Interviewer: What surface does the binder cover on this target, a GntR-family transcriptional regulator from Coxiella?

Designer: A mostly helical surface toward the C-terminus, with aromatic and aliphatic side chains bordered by charged ones. The binder lays two helices against it. Every structure and binding effect here comes from computation, not from laboratory measurement.

Interviewer: The target sequence is: MMRWDDKKPIYQQLRDKIVEAIIDGSYVEGEMIPSIRKISTEYQINPLTVSKAYQSLLDDNVIEKRRGLGMLVKAGARQRLLTQEKQYFLKKQWPQIKNKLERLGIDLKELLK

The starting binder, our first template, is: SAGLSDEEIYELIRQLRRWLRRRAERRRARAAARAAFGGGPPPPAEPEPEVTEEEERRMKRALRVFAKLDKEAQQ

Structure prediction before any mutation:
Amino acid sequence: MMRWDDKKPIYQQLRDKIVEAIIDGSYVEGEMIPSIRKISTEYQINPLTVSKAYQSLLDDNVIEKRRGLGMLVKAGARQRLLTQEKQYFLKKQWPQIKNKLERLGIDLKELLK
Amino acid sequence: SAGLSDEEIYELIRQLRRWLRRRAERRRARAAARAAFGGGPPPPAEPEPEVTEEEERRMKRALRVFAKLDKEAQQ
Repeated sequence: MMRWDDKKPIYQQLRDKIVEAIIDGSYVEGEMIPSIRKISTEYQINPLTVSKAYQSLLDDNVIEKRRGLGMLVKAGARQRLLTQEKQYFLKKQWPQIKNKLERLGIDLKELLK
Repeated sequence: SAGLSDEEIYELIRQLRRWLRRRAERRRARAAARAAFGGGPPPPAEPEPEVTEEEERRMKRALRVFAKLDKEAQQ
């Protein structure tokens, strides 16, 4: 059973899981990902919440809707996701992590000696 | 970026996130234990297992990489 973090919307956590699956190769570029109904049933998530996660991936050109087939992983999606993760981390997360390390008493200069 | 591929950088990001999550979990566990003992002194720190030492080494490597990448981005 999947465990959800209470501090994040479920649709964002589901989106993150799908992104991770694309990056690690569990979902292959050019192949279908599970339908909204299958995810909703398997993880016991409201279908509108799953639809919201899928829509965010559609908006980011990670997946595409193919009439008669469902949702497919777009070609080049894996590399675009890796690039986005690097850029987001360095610009948004790394500064916050540096502040957290300081509050925990961890001195980067001493840690890197 | 020190010759690391985007895949290698992604893996380091995952390792750092995991380390921070585990550290936060340990802090919450200590707070819960303190509450269970009526707010007395915290229990003594347990010795770190070998897996924790390996995790710390990976975390230090990741922090070095990100500090270098951050410095390069500022130039």

What happens with L16V, R17L and L63E together?

Designer: They are expected to hurt badly, and the candidate has no reliable placement. In the template's first helix, Leu16 rests against target Phe89 and Ile97, while Arg17 bonds with target Glu85 and Gln93. In the second, Leu63 meets target Trp94, Leu101 and Leu111. A charge in that oily patch is a plausible problem, though the substitutions aren't separated.

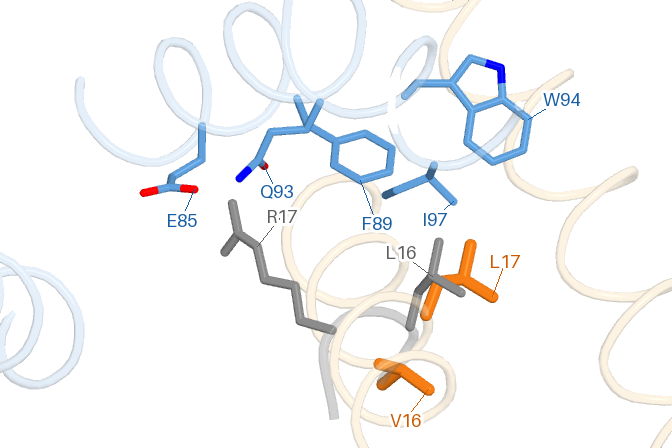
L16V and R17L overlaid on the template's pose near target Glu85, Phe89, Gln93 and Ile97, with old side chains gray, new ones orange and target residues blue. Throughout, dashed lines are the polar contacts of just the one model drawn; some don't hold up in repeat predictions, and the text doesn't count them.

Interviewer: What about I13H, W19I and R64H?

Designer: The modelled interaction gets much weaker, and the binder's position becomes uncertain. Binder Ile13 lies against target Phe89, Arg64 only grazes target Leu112, and Trp19 has no consistent partner. These sparse contacts don't explain so large a loss.

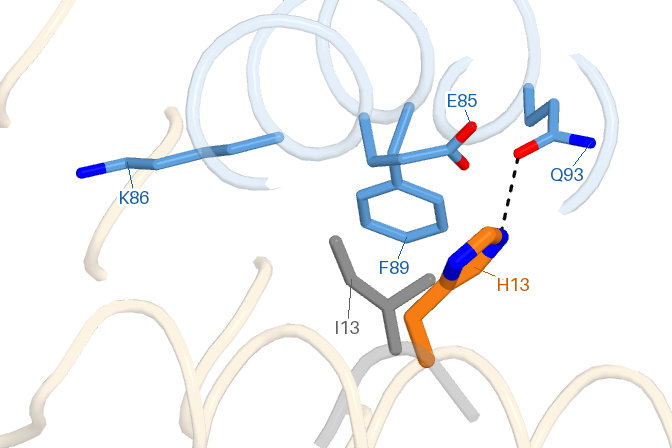
I13H beside target Glu85, Lys86, Phe89 and Gln93.

Interviewer: And L63M alone?

Designer: The prediction is essentially unchanged, so the template stays. Flexible, nonpolar methionine keeps leucine's contacts with target Trp94, Leu101 and Leu111 and also reaches Ile106. Meanwhile, binder Asp70 loses its hydrogen bond to target Trp94.

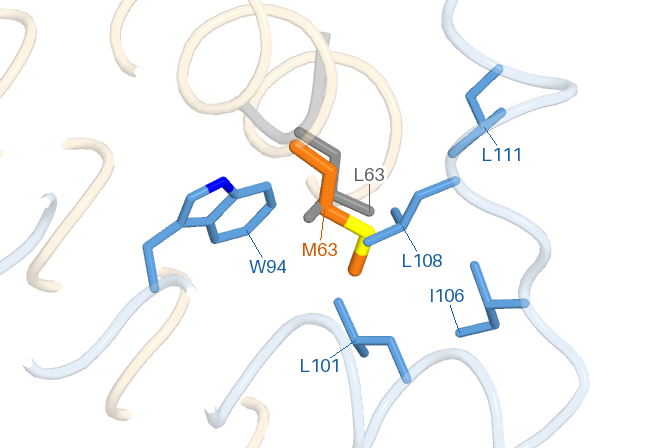
L63M among target Trp94, Leu101, Ile106, Leu108 and Leu111.

Interviewer: How do D6E, A67E and D70A fare?

Designer: Together they are expected to hurt greatly, leaving no dependable model of the complex. In the template's first helix, Asp6 bonds with target Gln79 and Lys86. In the second, Ala67 touches target Leu112, and Asp70 bonds with target Trp94 and Lys98. Disturbing polar anchors on both helices at once may be too much.

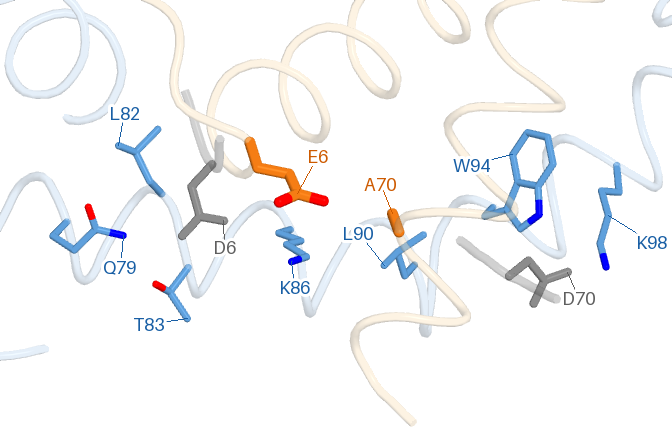
D6E and D70A overlaid on the template's pose near target Gln79, Lys86, Trp94 and Lys98.

Interviewer: Suppose L63M comes with Y10A and L16R.

Designer: Then the modelled interaction is far weaker, with no trustworthy pose. Alanine removes the binder's Tyr10 ring from target Ile23, Leu82 and Glu85, and arginine brings a charge to where Leu16 meets target Phe89 and Ile97. Since L63M is neutral alone, suspicion falls on those other substitutions.

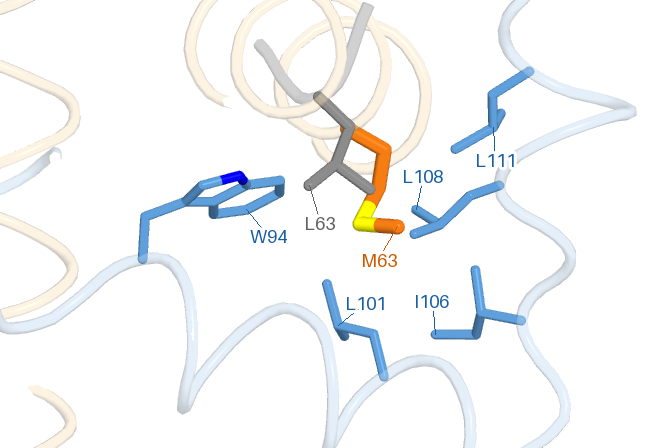
L63M with target Trp94, Leu101, Ile106, Leu108 and Leu111.

Interviewer: What do R17L, A24E and A67E do?

Designer: They are expected to help, and this candidate becomes the template. Binder Glu67 keeps alanine's contact with target Leu112 and adds a hydrogen bond to Trp94 and a salt bridge to Lys98, while binder Asp70 loses its own hydrogen bond to that tryptophan. Binder Leu17 gives up arginine's bonds and just brushes target Phe89, Gln93 and Ile97. Position 24 has no regular partner before or after. Glu67 looks the likeliest contributor, but it isn't tested alone. Notice that R17L and A67E both appeared earlier in poorly rated combinations.

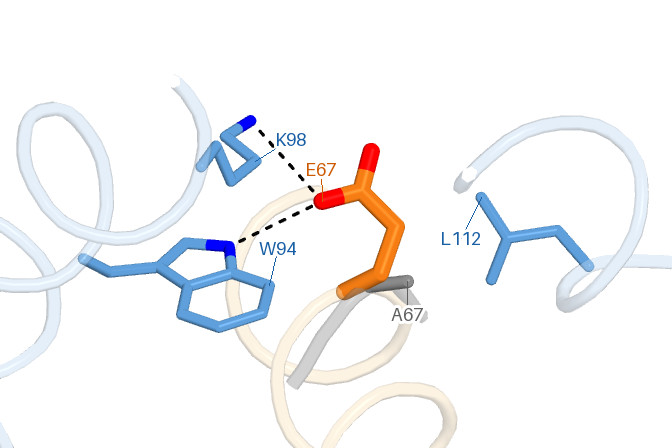
A67E beside target Trp94, Lys98 and Leu112.

Interviewer: From there, what about R14H, K60D and E67N?

Designer: The modelled interaction weakens sharply, and no pose is convincing. The template's Arg14 pairs with target Glu20, Lys60 leans on target Leu111, and Glu67 pairs with target Lys98. Histidine and asparagine are shorter and largely uncharged, so both salt bridges are probably forfeited, and aspartate lacks lysine's long hydrocarbon stem.

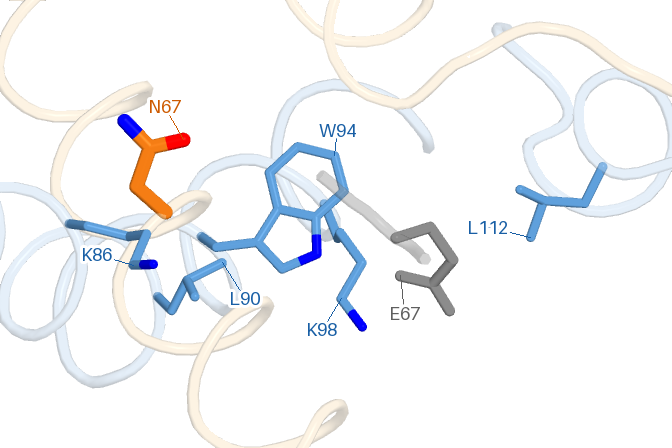
E67N overlaid on the template's pose near target Trp94, Lys98 and Leu112.

Interviewer: And R23F, K60I and L63N?

Designer: That set is expected to hurt severely; the binder can't be placed with confidence. Binder Arg23 only skims target Leu104 in this template, whereas Lys60 and Leu63 both cover target Leu111. Polar asparagine seems ill suited to the nonpolar site at 63, which accepts leucine or methionine, though the other substitutions may contribute.

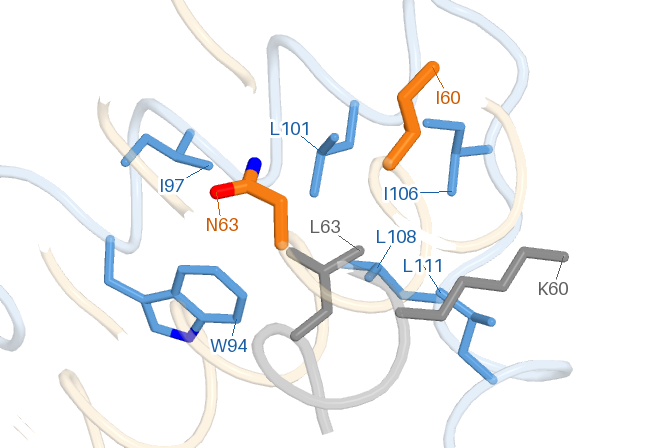
L63N and K60I overlaid on the template's pose near target Trp94, Leu101 and Leu111.

Interviewer: What does Y10R do by itself?

Designer: It makes the modelled interaction weaker. Arginine retains tyrosine's contacts with target Ile23, Leu82 and Glu85, and adds salt bridges to Glu20 and Glu85. Binder Glu7 gains target Leu82, while binder Leu16 leaves target Phe89. My inference is that a broad ring fills this partly nonpolar site better, and exposed salt bridges don't make up the difference.

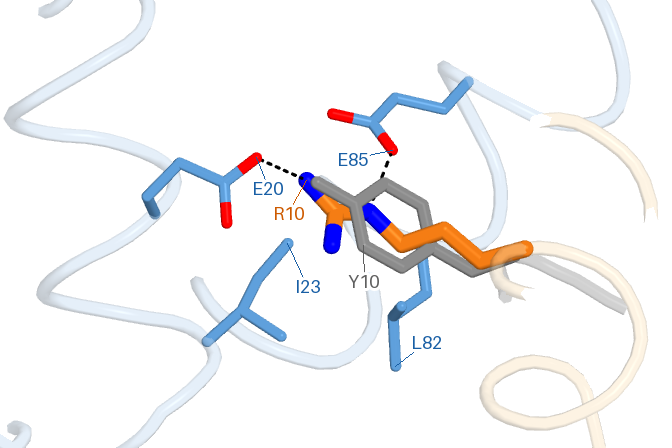
Y10R among target Glu20, Ile23, Leu82 and Glu85.

Interviewer: What about D70Y?

Designer: The modelled interaction gets stronger, and Tyr70 is carried into the template. Aspartate touches target Trp94 and pairs with Lys98. Tyrosine gives up that pairing but spreads across target Leu90, Trp94, Pro95 and Lys98. Covering this nonpolar surface probably outweighs the lost charge, especially with binder Glu67 still serving the lysine.

The first helix adjusts too. Binder Arg23 gains a hydrogen bond to the backbone of target Leu104 and contact with Ile106, and binder Arg27 reaches target Arg103. Binder Leu16 loses target Phe89 and Ile97, and Trp19 loses target Leu101.

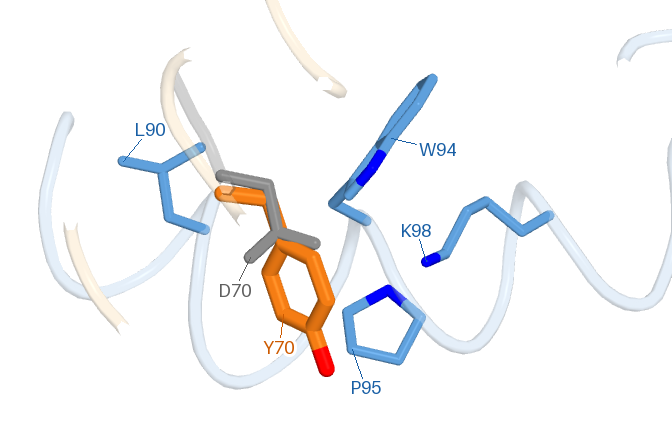
D70Y against target Leu90, Trp94, Pro95 and Lys98.

Interviewer: How does the neighboring substitution L69A fare?

Designer: It is expected to hurt a great deal. Alanine still touches target Leu90, as leucine does, but offers much less surface. Farther off, binder Arg23 and Arg27 lose their contacts with target Leu104, Ile106 and Arg103. Leucine's bulk may help seat the whole binder, although the contacts alone hardly account for the size of the drop.

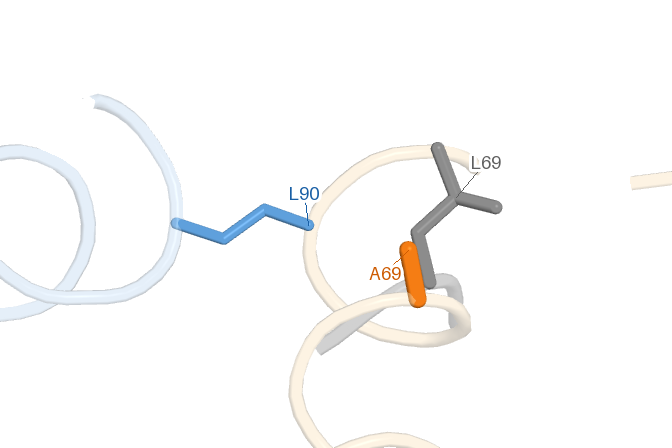
L69A beside target Leu90.

Interviewer: And D6L?

Designer: The modelled interaction becomes far weaker, and the complex has no settled arrangement. Binder Asp6 hydrogen-bonds to target Gln79 and forms a salt bridge with Lys86, and leucine's side chain can do neither. With only one substitution involved, this is good evidence that the predictions depend on that aspartate.

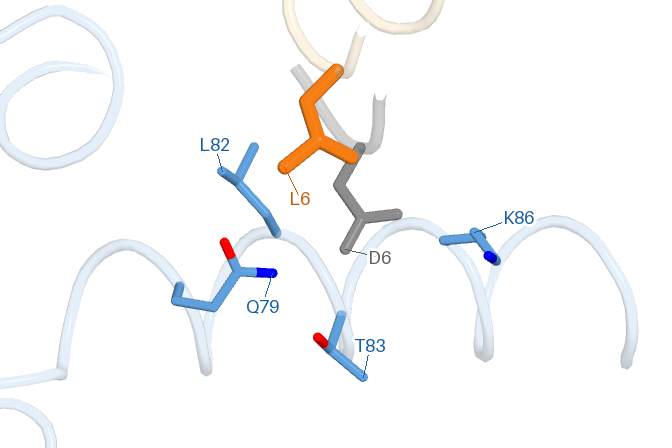
D6L overlaid on the template's pose near target Gln79, Leu82, Thr83 and Lys86.

Interviewer: What comes of Y10M, L63M and Y70P?

Designer: A large expected loss, with no credible pose. The binder gives up the ring against target Ile23, Leu82 and Glu85, and the ring across target Leu90, Trp94, Pro95 and Lys98. Proline also tends to disrupt helices. Either seems a likelier cause than methionine at 63, which was tolerated earlier.

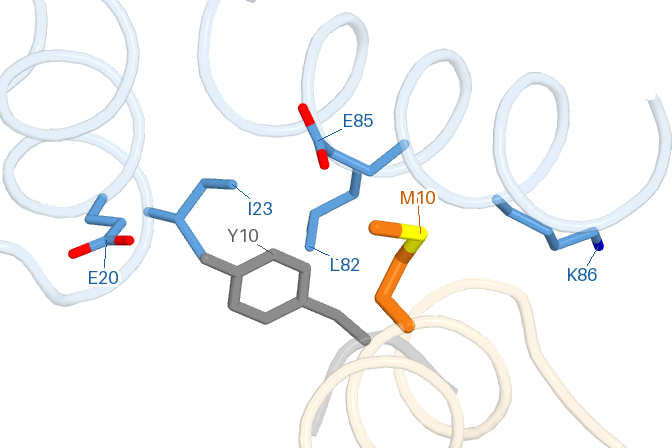
Y10M overlaid on the template's pose near target Ile23, Leu82 and Glu85.

Interviewer: How about R14I, R27K and K60G?

Designer: These are expected to hurt heavily, and the binder's placement is unresolved. Isoleucine can't reproduce binder Arg14's salt bridge to target Glu20. Glycine removes Lys60's side chain from target Leu111 and may loosen the helix. At binder position 27, lysine keeps a positive charge where arginine sits close to target Arg103. Their individual shares are unknown.

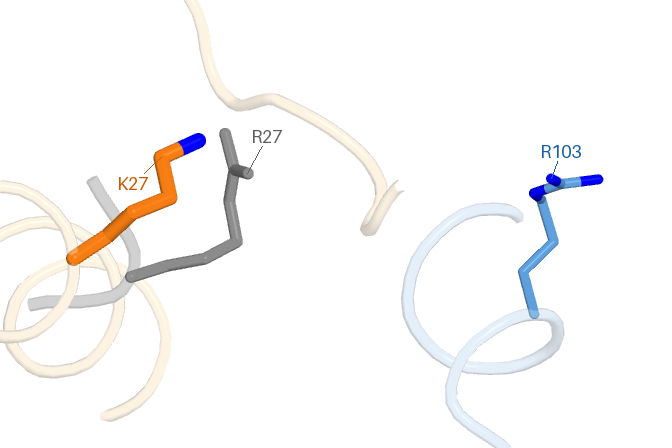
R27K beside target Arg103.

Interviewer: What about R23K?

Designer: The modelled interaction holds about steady, and the template keeps arginine. Lysine preserves the contact with target Ile106 but loses the hydrogen bond to the backbone of Leu104, which suggests that bond contributes little.

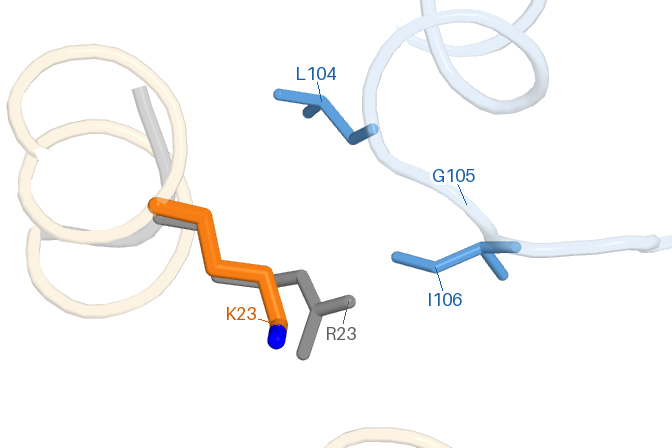
R23K near target Leu104, Gly105 and Ile106.

Interviewer: And K60E, L69M and Y70H together?

Designer: They are expected to hurt. Binder Glu60 still touches target Leu111, and Met69 keeps target Leu90 while adding Lys86. His70 hydrogen-bonds to the backbone of target Leu90 and stays against Trp94, but lacks tyrosine's reach to Pro95 and Lys98. Elsewhere, binder Leu20 gains target Leu101, while binder Arg23, Arg27 and Arg64 each lose a contact. The smaller ring may matter, but it isn't isolated.

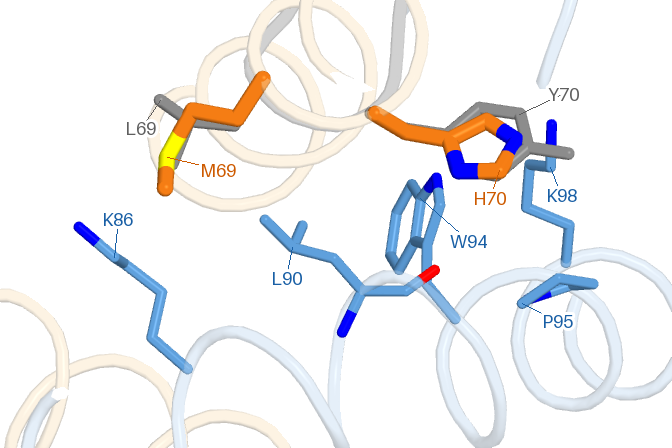
Y70H and L69M near target Lys86, Leu90, Trp94, Pro95 and Lys98.

Interviewer: What does L20V do?

Designer: It makes little predicted difference and isn't kept. In the first helix, valine touches target Leu101 where leucine touches Ile97. Binder Leu16, Leu17 and Trp19 pick up target Trp94, Ile97 and Leu101 respectively, while binder Arg23, Arg27 and Arg64 shed contacts. Nonpolar neighbors seem able to compensate for the smaller side chain.

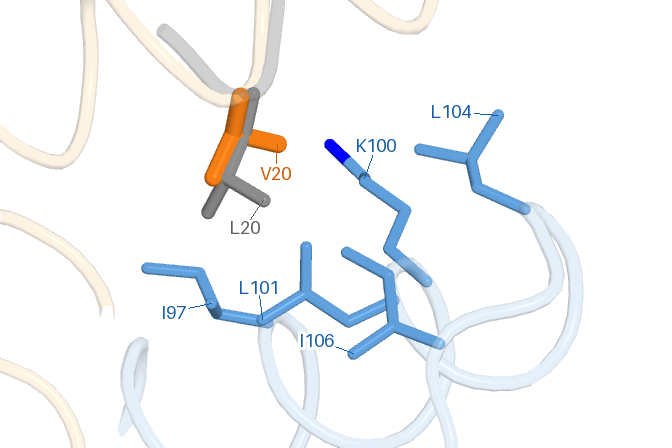
L20V near target Ile97, Leu101, Leu104 and Ile106.

Interviewer: How does L63M fare on this template?

Designer: Again the modelled interaction is about level, so leucine stays. Methionine adds target Leu101 to leucine's Trp94 and Leu111, and binder Leu16 gains target Trp94. Binder Arg23 and Arg27 lose their contacts around target Leu104. Either nonpolar side chain appears adequate at 63.

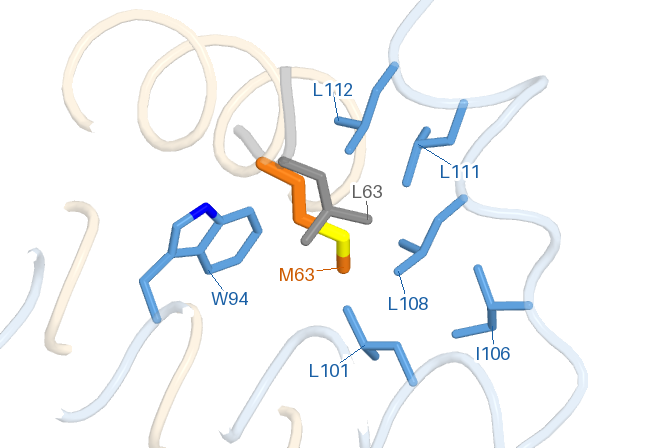
L63M among target Trp94, Leu101, Leu111 and Leu112.

Interviewer: And I13S?

Designer: It is expected neither to help nor to hurt much, and the template is unchanged. Serine still touches target Phe89, and binder Leu17 now joins it there, perhaps covering for the lost bulk. Binder Tyr70 loses target Leu90. So the earlier loss with I13H may reflect histidine's shape or its companion substitutions, rather than a need for isoleucine.

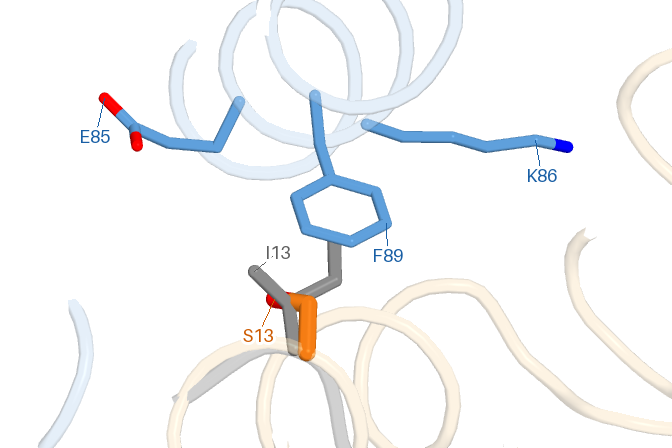
I13S beside target Glu85, Lys86 and Phe89.

Interviewer: Which design comes out best overall?

Designer: The one carrying R17L, A24E, A67E and D70Y. Its modelled interaction is stronger than the starting binder's, and its interface is predicted with confidence. In this model, binder Glu24 also pairs with target Arg103 and touches Leu104.

Its sequence is: SAGLSDEEIYELIRQLLRWLRRREERRRARAAARAAFGGGPPPPAEPEPEVTEEEERRMKRALRVFEKLYKEAQQ

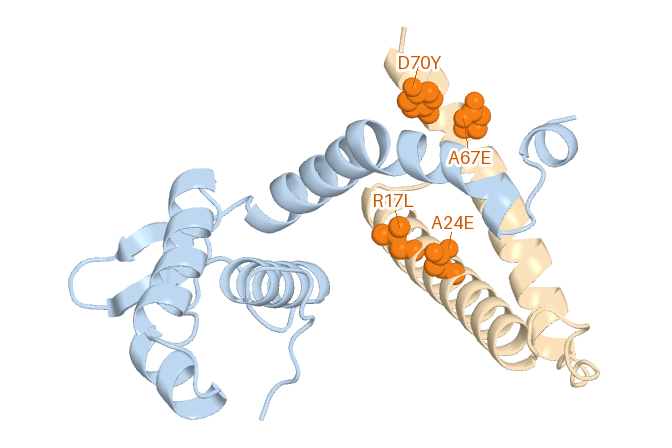
The whole final complex, with the target pale blue, the binder pale orange and side chains that differ from the start as orange spheres.

Interviewer: So what does this target want from a binder?

Designer: On the binder's first helix, the predictions favor aspartate at 6, bonding with target Gln79 and Lys86, and tyrosine at 10, over target Ile23, Leu82 and Glu85. On the second, they favor leucine or methionine at 63 against target Trp94 and Leu111, leucine at 69 against Leu90, and tyrosine at 70 across Leu90, Trp94, Pro95 and Lys98. Glutamate at 67, facing target Trp94 and Lys98, looks useful, as do binder Arg14 and Lys60, though that evidence comes only from combinations.

Binder positions 13, 20 and 23 tolerate serine, valine and lysine respectively. The predictions argue against leucine at 6, alanine at 69 and trading the ring at 10 for arginine's salt bridges. Less directly, they discourage polar side chains at 63 and proline or glycine in the second helix.